Engineer: This site on the bacterial endoribonuclease VapD mixes greasy side chains with charged ones and exposed backbone, so a binder has to cover nonpolar surface without stranding polar groups.

The target sequence is: MAAAGLKGELAMAKYAIAFDLDTDTLSKTYTGNSHTNAYTDIKNTLEKYGFIRQQGSVYFGNETVDAVKTVMAARKLASKYEWFEPSVRDIRMLRIEDDNDLMVAFRDDD

The starting minibinder, 80 residues long, is: LSERLRRLFKAMVLKIGEDTLFVIIFDKKGRTWFFRYDENTGSLRNVSRRKNLSPDLLEYVEMLRRMLKRFVEKRRRAEQ

Predicted starting complex, target first:
Amino acid sequence: MAAAGLKGELAMAKYAIAFDLDTDTLSKTYTGNSHTNAYTDIKNTLEKYGFIRQQGSVYFGNETVDAVKTVMAARKLASKYEWFEPSVRDIRMLRIEDDNDLMVAFRDDD
Amino acid sequence: LSERLRRLFKAMVLKIGEDTLFVIIFDKKGRTWFFRYDENTGSLRNVSRRKNLSPDLLEYVEMLRRMLKRFVEKRRRAEQ
Repeated sequence: MAAAGLKGELAMAKYAIAFDLDTDTLSKTYTGNSHTNAYTDIKNTLEKYGFIRQQGSVYFGNETVDAVKTVMAARKLASKYEWFEPSVRDIRMLRIEDDNDLMVAFRDDD
Repeated sequence: LSERLRRLFKAMVLKIGEDTLFVIIFDKKGRTWFFRYDENTGSLRNVSRRKNLSPDLLEYVEMLRRMLKRFVEKRRRAEQ
């Protein structure tokens, strides 16, 4: 019983972070040679908090990630990188309700 | 579906509520828009702080709305 409940939680992300950076602001505040390195900095920090990049600026948390850890990760980005808070136009914590299983749609295409 | 629009934008869809899909759209520059799809009404509403949508993006959004409508209809039929 405990393994079944845990297995379900381990199979699916429960939280995601999605963000949008203002590239004009980022290019003015980022101190490195190329502001595209900011995305690598964000990736490295979010991975330490248990987030895995899915596509673009969307990250899924692993089984250890809850709402508090998601907020802590966002706060860490703002505290660690002086350019982050002024450059982030939008940042969202998303609680994922379902795993978006599309295989059912494929089996019913006929 | 338009190959031109698929080269300009990418999308990601997450179920975040009983009747709500969260849609994330990206362009080649990494600009990101957030939309909410209401599974009951079939509306796809821009909820991002980026308010100005180019004609190409508006066309892409409508294409996605139609695809999501079909996806939800198929899913609901399979549940019966």

How do they meet?

Analyst: Structures and outcomes here are all computed, not measured in an assay. Binder M12, L14, I24 and F26 cover the target's surface around V58 and F60. Binder F34 rests against target A18, F19, D90 and R92, while binder T32 and R50 engage target D20. Binder K15 pairs its backbone with that of target E97. Each mutant is built on the reference, meaning the best design so far, and compared with it.

Engineer: Is binding enhanced in the mutant with I16V and R31K?

Analyst: No, predicted binding is essentially unaltered, so the reference stays. Valine, like isoleucine, only grazes target L94, R95 and E97, and lysine keeps arginine's charge and faint contact with target D20. These conservative substitutions at marginal contacts probably disturb little.

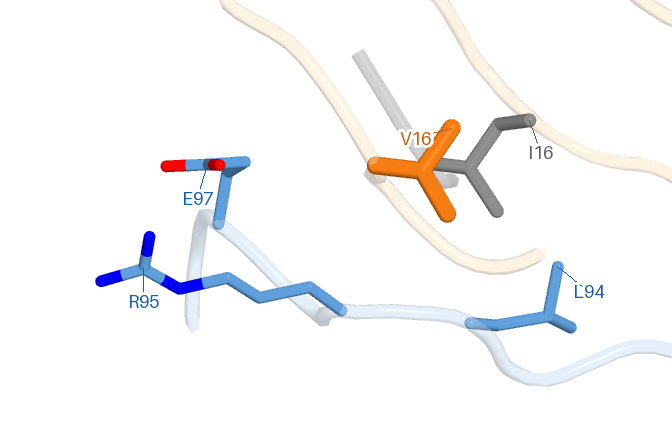
Binder I16V beside target L94, R95 and E97, with the old side chain gray, the new one orange and target residues blue. Throughout, dashed lines are the polar contacts of just the one model drawn; a bond that most other predictions lack is treated as absent in the text.

Engineer: Tell me what F34L with F71I does to affinity.

Analyst: It lowers predicted affinity sharply. In the reference, binder F34 lies against target A18, F19, D90 and R92, and binder F71 against target L102. The mutant cannot be placed reliably, so there are no new contacts to inspect, and neither substitution can be blamed alone.

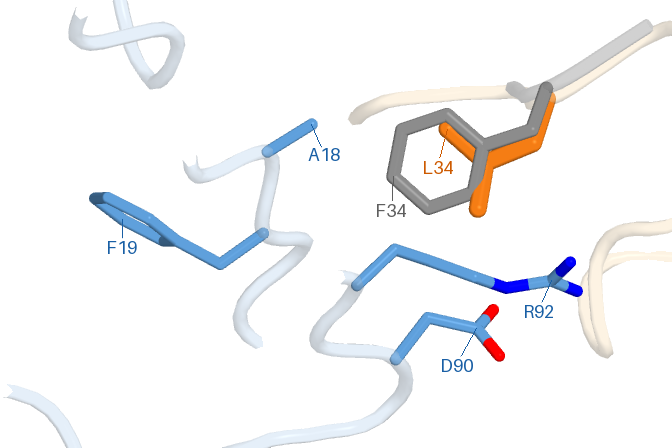
Binder F34L with target A18, F19, D90 and R92.

Engineer: If the binder carried S43E and F71A, would its binding get stronger?

Analyst: Yes, it is predicted to get stronger, and both substitutions enter the reference. Binder position 43 has no lasting target contact as serine or glutamate, and alanine at 71 gives up the ring's packing against target L102. The contacts don't explain the gain.

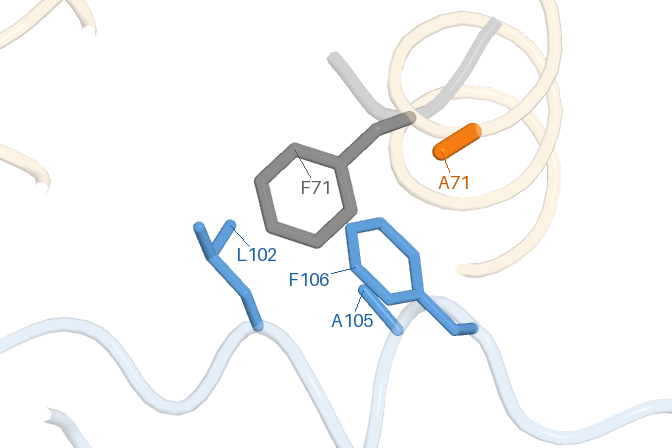
Binder F71A with target L102, A105 and F106.

Engineer: Does A11I with F22W cost us anything in binding?

Analyst: Yes, predicted binding drops. Isoleucine brushes target Q55, L102 and F106, where alanine had no consistent contact. Tryptophan keeps phenylalanine's contact with target L94 and adds R92. Touching more of the target is no guarantee of a better fit, and the cause of the loss is unclear.

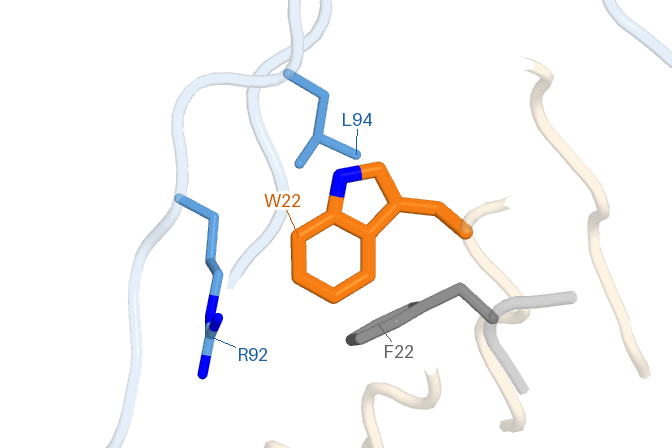
Binder F22W beside target R92 and L94.

Engineer: Is binding enhanced by F34K with R50Y?

Analyst: No, it is greatly diminished in the prediction, with no dependable bound arrangement. Lysine puts a charge where the ring met target A18 and F19, and tyrosine cannot reproduce binder R50's salt bridge to target D20. Either could be responsible.

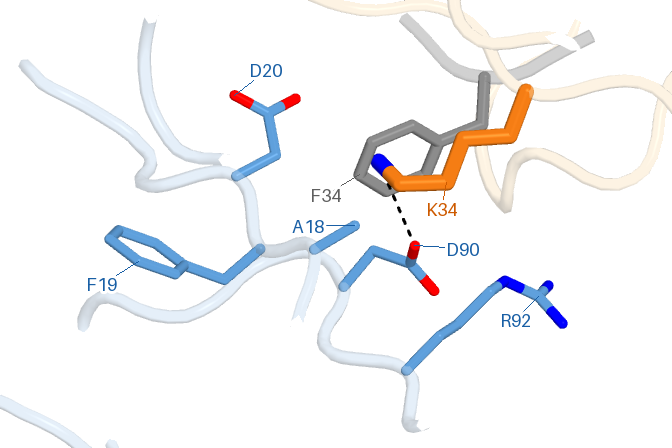
Binder F34K with target A18, F19, D20, D90 and R92.

Engineer: What does F34E alone do to affinity?

Analyst: It lowers modelled affinity severely, and again the binder has no reliable placement. This time position 34 is isolated. Phenylalanine can cover target A18, F19 and the carbon portions of D90 and R92, whereas glutamate is costly to take out of water. I infer that this patch needs a broad nonpolar face despite its charged residues.

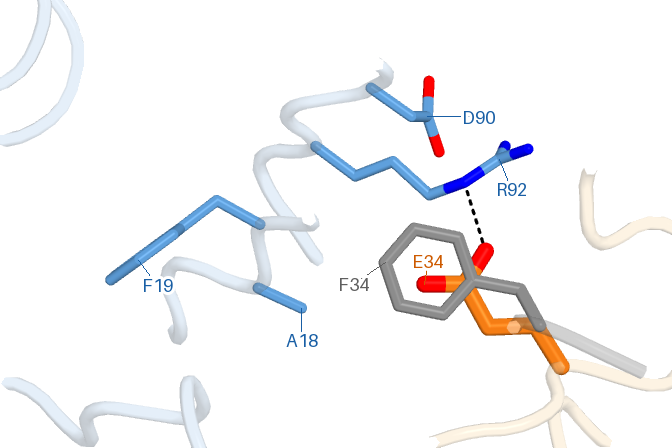
Binder F34E with target A18, F19, D90 and R92.

Engineer: With K15M and K74M, would binding get stronger?

Analyst: No, it is expected to weaken instead. Binder M15 keeps the backbone hydrogen bond to target E97 and adds packing against D98. Binder M74 newly reaches target V104, and binder F22 gains target R92. Removing two positive charges may hurt near an acidic stretch of the target, but that is an inference.

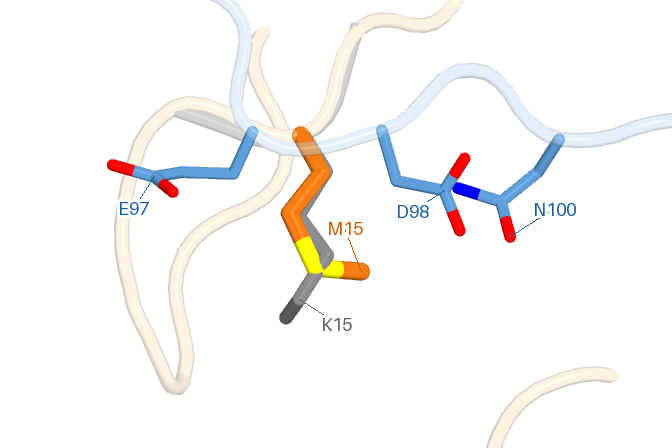
Binder K15M near target E97, D98 and N100, with the old binder laid onto the new pose.

Engineer: Do M12W and R50H cost us any binding?

Analyst: Yes, a large loss is predicted. Binder M12 touches target Q54, Q55, V58 and F60, but tryptophan keeps only Q54 and F60, and binder F26 loses target G56 and V58. Histidine reduces the salt bridge with target D20 to a hydrogen bond. Both disturbed packing and lost charge pairing may contribute.

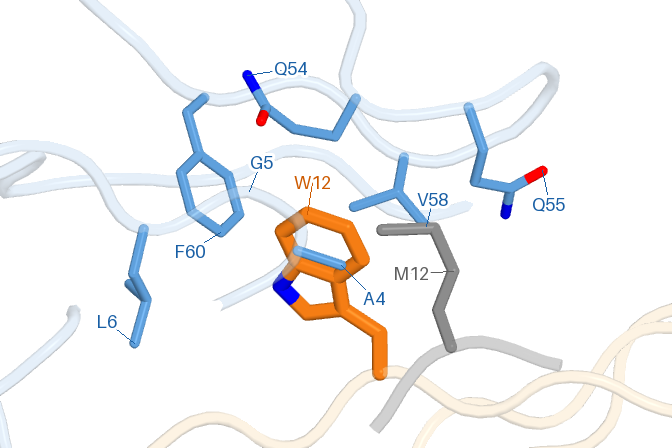
Binder M12W with nearby target residues, including Q54, Q55, V58 and F60.

Engineer: Is binding enhanced by the A11P mutant?

Analyst: Yes, predicted binding is enhanced, and A11P joins the reference. Alanine has no stable contact, while proline lightly touches target Q55, M103 and F106. Meanwhile binder M12 loses target Q54, and binder F26 loses target G56. Proline's restricted backbone may favor a useful local shape, since the contacts alone hardly account for the gain.

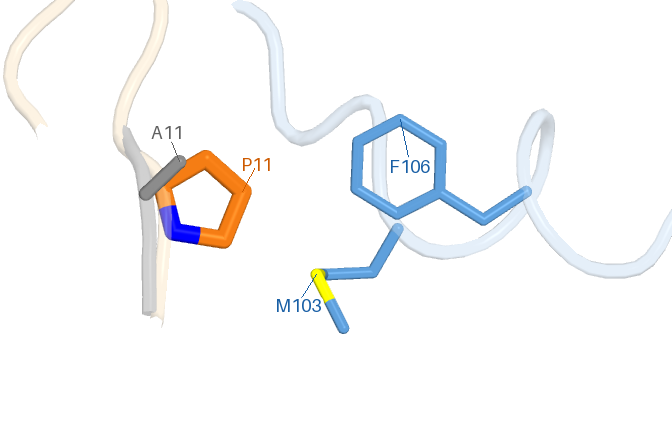
Binder A11P near target M103 and F106, with the old binder laid onto the new pose.

Engineer: Tell me what R6P with I24S does to affinity.

Analyst: It lowers computed affinity greatly. Proline loses arginine's hydrogen bond to the backbone of target F106. Isoleucine sits against target V58, whereas the small, polar serine only skims Q55 and V58. Other contacts shift both ways, but these two losses are plausible causes.

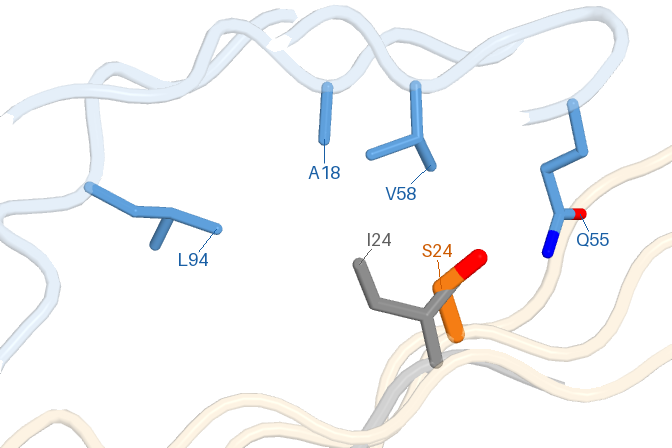
Binder I24S with target A18, Q55, V58 and L94.

Engineer: If the binder carried V13F and F34M, would it bind more strongly?

Analyst: No, the prediction is weaker binding. Binder position 13 trades target L102 for F106, and binder R49 loses its hydrogen bond to the backbone of target R89. Methionine keeps the same target partners as F34, so a flexible nonpolar chain may partly stand in for the ring, though its effect cannot be separated from V13F.

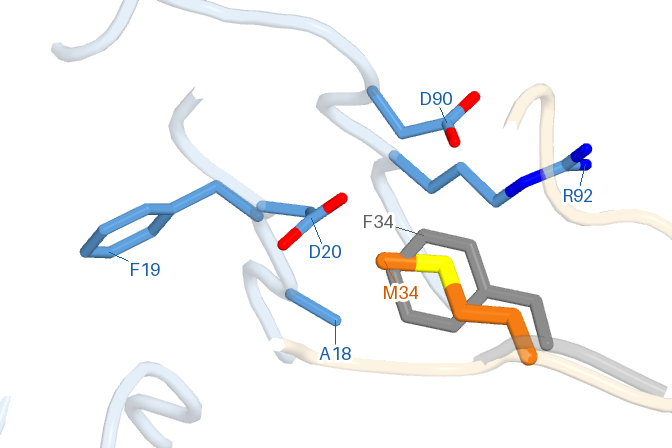
Binder F34M with target A18, F19, D20, D90 and R92.

Engineer: Does G17A cost us anything?

Analyst: No cost is predicted; binding holds, and the reference keeps glycine. Either residue makes only glancing contact with target E97, so the added methyl group seems to have little to do.

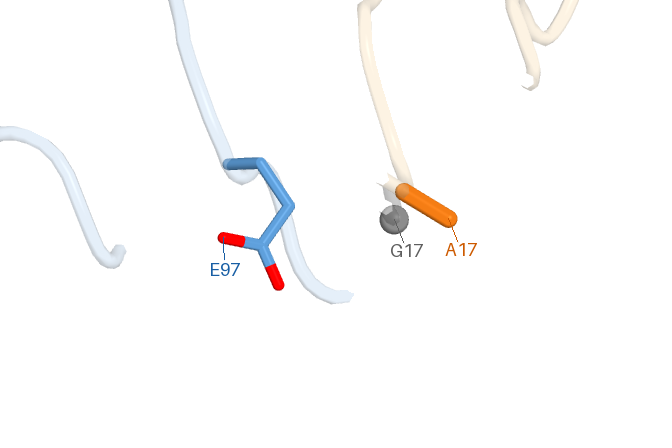
Binder G17A beside target E97.

Engineer: Is binding enhanced by K10T with T32H?

Analyst: No, modelled binding is much diminished. Binder position 10 just grazes target Q55 either way. Histidine at 32 still bonds to the backbone of target F19 but loses the hydrogen bonds to D20 and S57. Binder R49 also loses its backbone bond to target D90, and binder R50 its packing against target D20 and R89. The larger ring may unsettle this polar network.

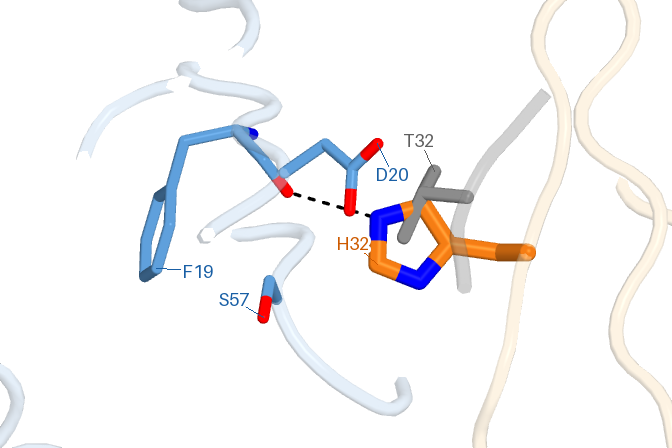
Binder T32H with target F19, D20 and S57.

Engineer: What does the reversal A71F do to affinity?

Analyst: It leaves predicted affinity about unchanged, so alanine stays. Alanine here brushes target L102 and A105, while phenylalanine lies against N100, and binder R70 gains a salt bridge to target D109. This tolerance cautions against crediting the earlier gain to F71A alone.

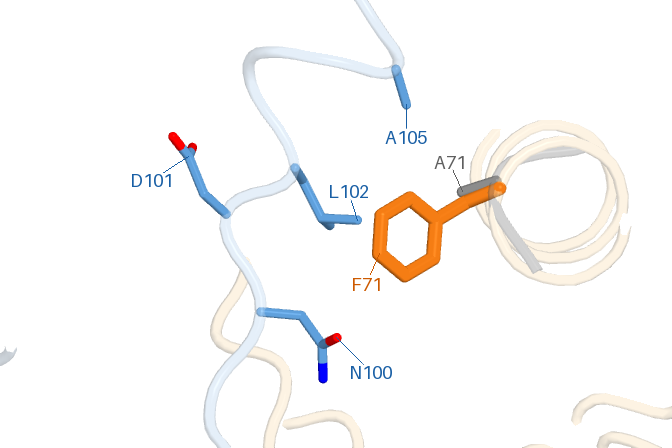
Binder A71F with target N100, D101, L102 and A105.

Engineer: Would binding get stronger with R6W and K15Y?

Analyst: No, it is predicted to weaken. Tryptophan replaces arginine's hydrogen bond to the backbone of target F106 with packing on that residue. Tyrosine preserves the backbone bonds to target E97 and D98 and lies against both. The extra aromatic contact may not repay the lost hydrogen bond and positive charges.

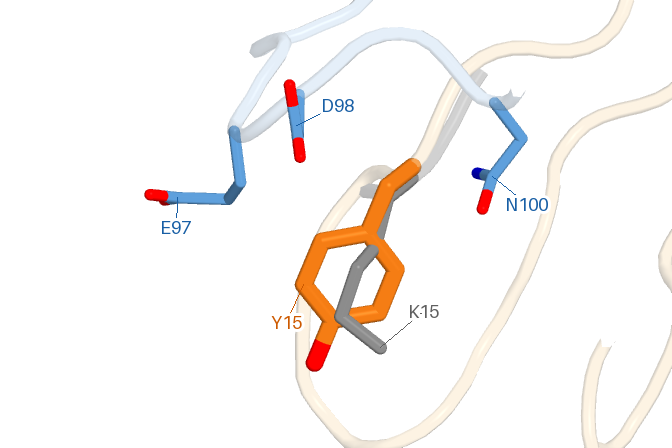
Binder K15Y with target E97, D98 and N100.

Engineer: Do M12L and L14H cost us binding?

Analyst: Yes, the computed loss is large. Leucine at 12 retains target Q55 and V58, and histidine at 14 retains target F60 and adds I96. A polar ring may suit those greasy neighbors poorly, or branched leucine may fit less well than methionine. The contacts don't settle which.

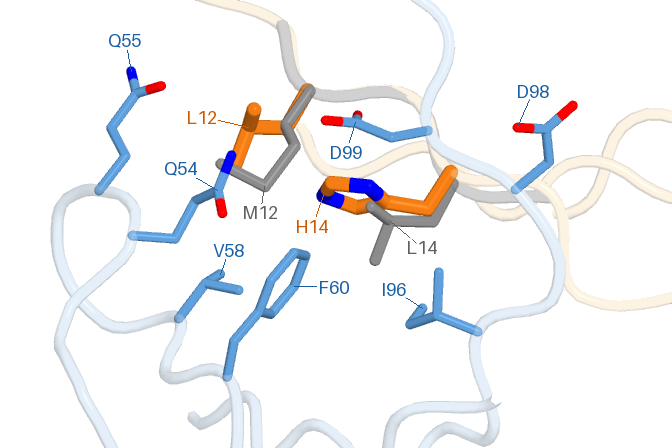
Binder L14H and M12L with target residues including Q55, V58, F60 and I96.

Engineer: Is binding enhanced by K15I with L64Y?

Analyst: No, it is predicted to be greatly diminished. Isoleucine keeps the backbone pairing with target E97 and D98, and binder I16 and G17 even gain contacts around target R95. Tyrosine, however, loses leucine's packing against target F106. That loss, the missing lysine charge or both may outweigh the additions.

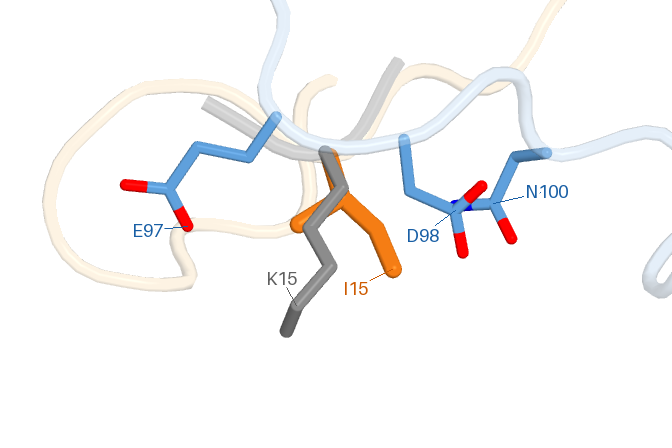
Binder K15I with target E97, D98 and N100.

Engineer: Tell me what F26I with R36V does to affinity.

Analyst: It raises predicted affinity, and both substitutions are carried forward. Isoleucine keeps target Q55 but gives up V58, and binder T32 gains packing against target F19. Binder position 36 has no persistent contact before or after. Removing arginine might ease repulsion from target R92, but neither substitution is isolated, and the contacts offer no clear explanation.

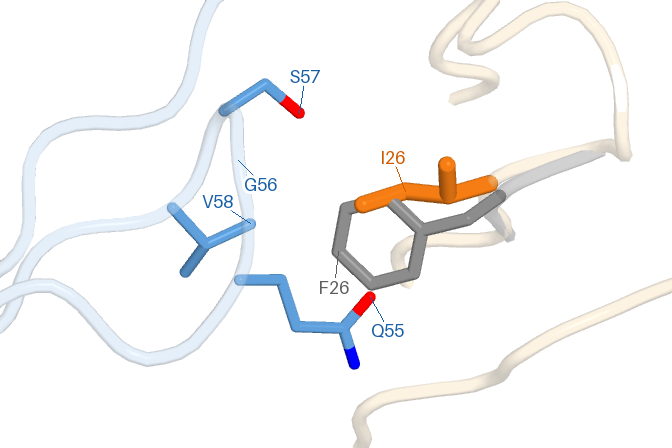
Binder F26I with target Q55, G56, S57 and V58.

Engineer: Which design is best overall?

Analyst: That latest reference, which carries A11P, F26I, R36V, S43E and F71A. It is predicted to bind far better than the start, and its interface is modelled with confidence.

Its sequence is: LSERLRRLFKPMVLKIGEDTLFVIIIDKKGRTWFFVYDENTGELRNVSRRKNLSPDLLEYVEMLRRMLKRAVEKRRRAEQ

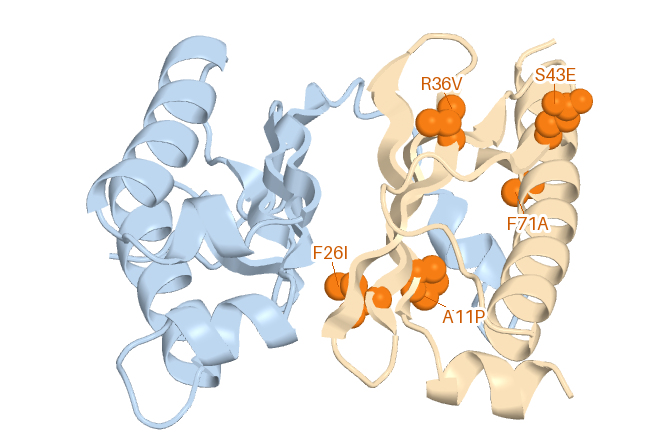
The whole final complex, with the target pale blue, the binder pale orange and side chains that differ from the start as orange spheres.

Engineer: What does this target want from a binder?

Analyst: The predictions favor nonpolar packing bordered by well-placed polar contacts. The clearest case is phenylalanine at binder 34, against target A18, F19, D90 and R92. Every mutant replacing it fares worse, including the single substitution to glutamate. Proline at binder 11 is the only gain traced to one substitution.

The remaining preferences come from paired substitutions and are less certain. The predictions favor nonpolar binder M12, L14 and I24 over target V58 and F60, and binder L64 against target F106. Around target D20, they favor a small hydrogen-bonding threonine at binder 32 and a salt-bridging arginine at 50. They also favor keeping binder K15, backbone-paired with target E97, and binder R6, which in the final design forms a salt bridge with target D108. Binder I26 and V36 are favored as a pair, while positions 16, 17, 31 and 71 tolerate some change.

They disfavor charge at binder 34, polar residues in the greasy patch, and extra bulk that displaces hydrogen bonds. Added contact alone is a poor guide, since several mutants reach new target residues yet are predicted to bind more weakly.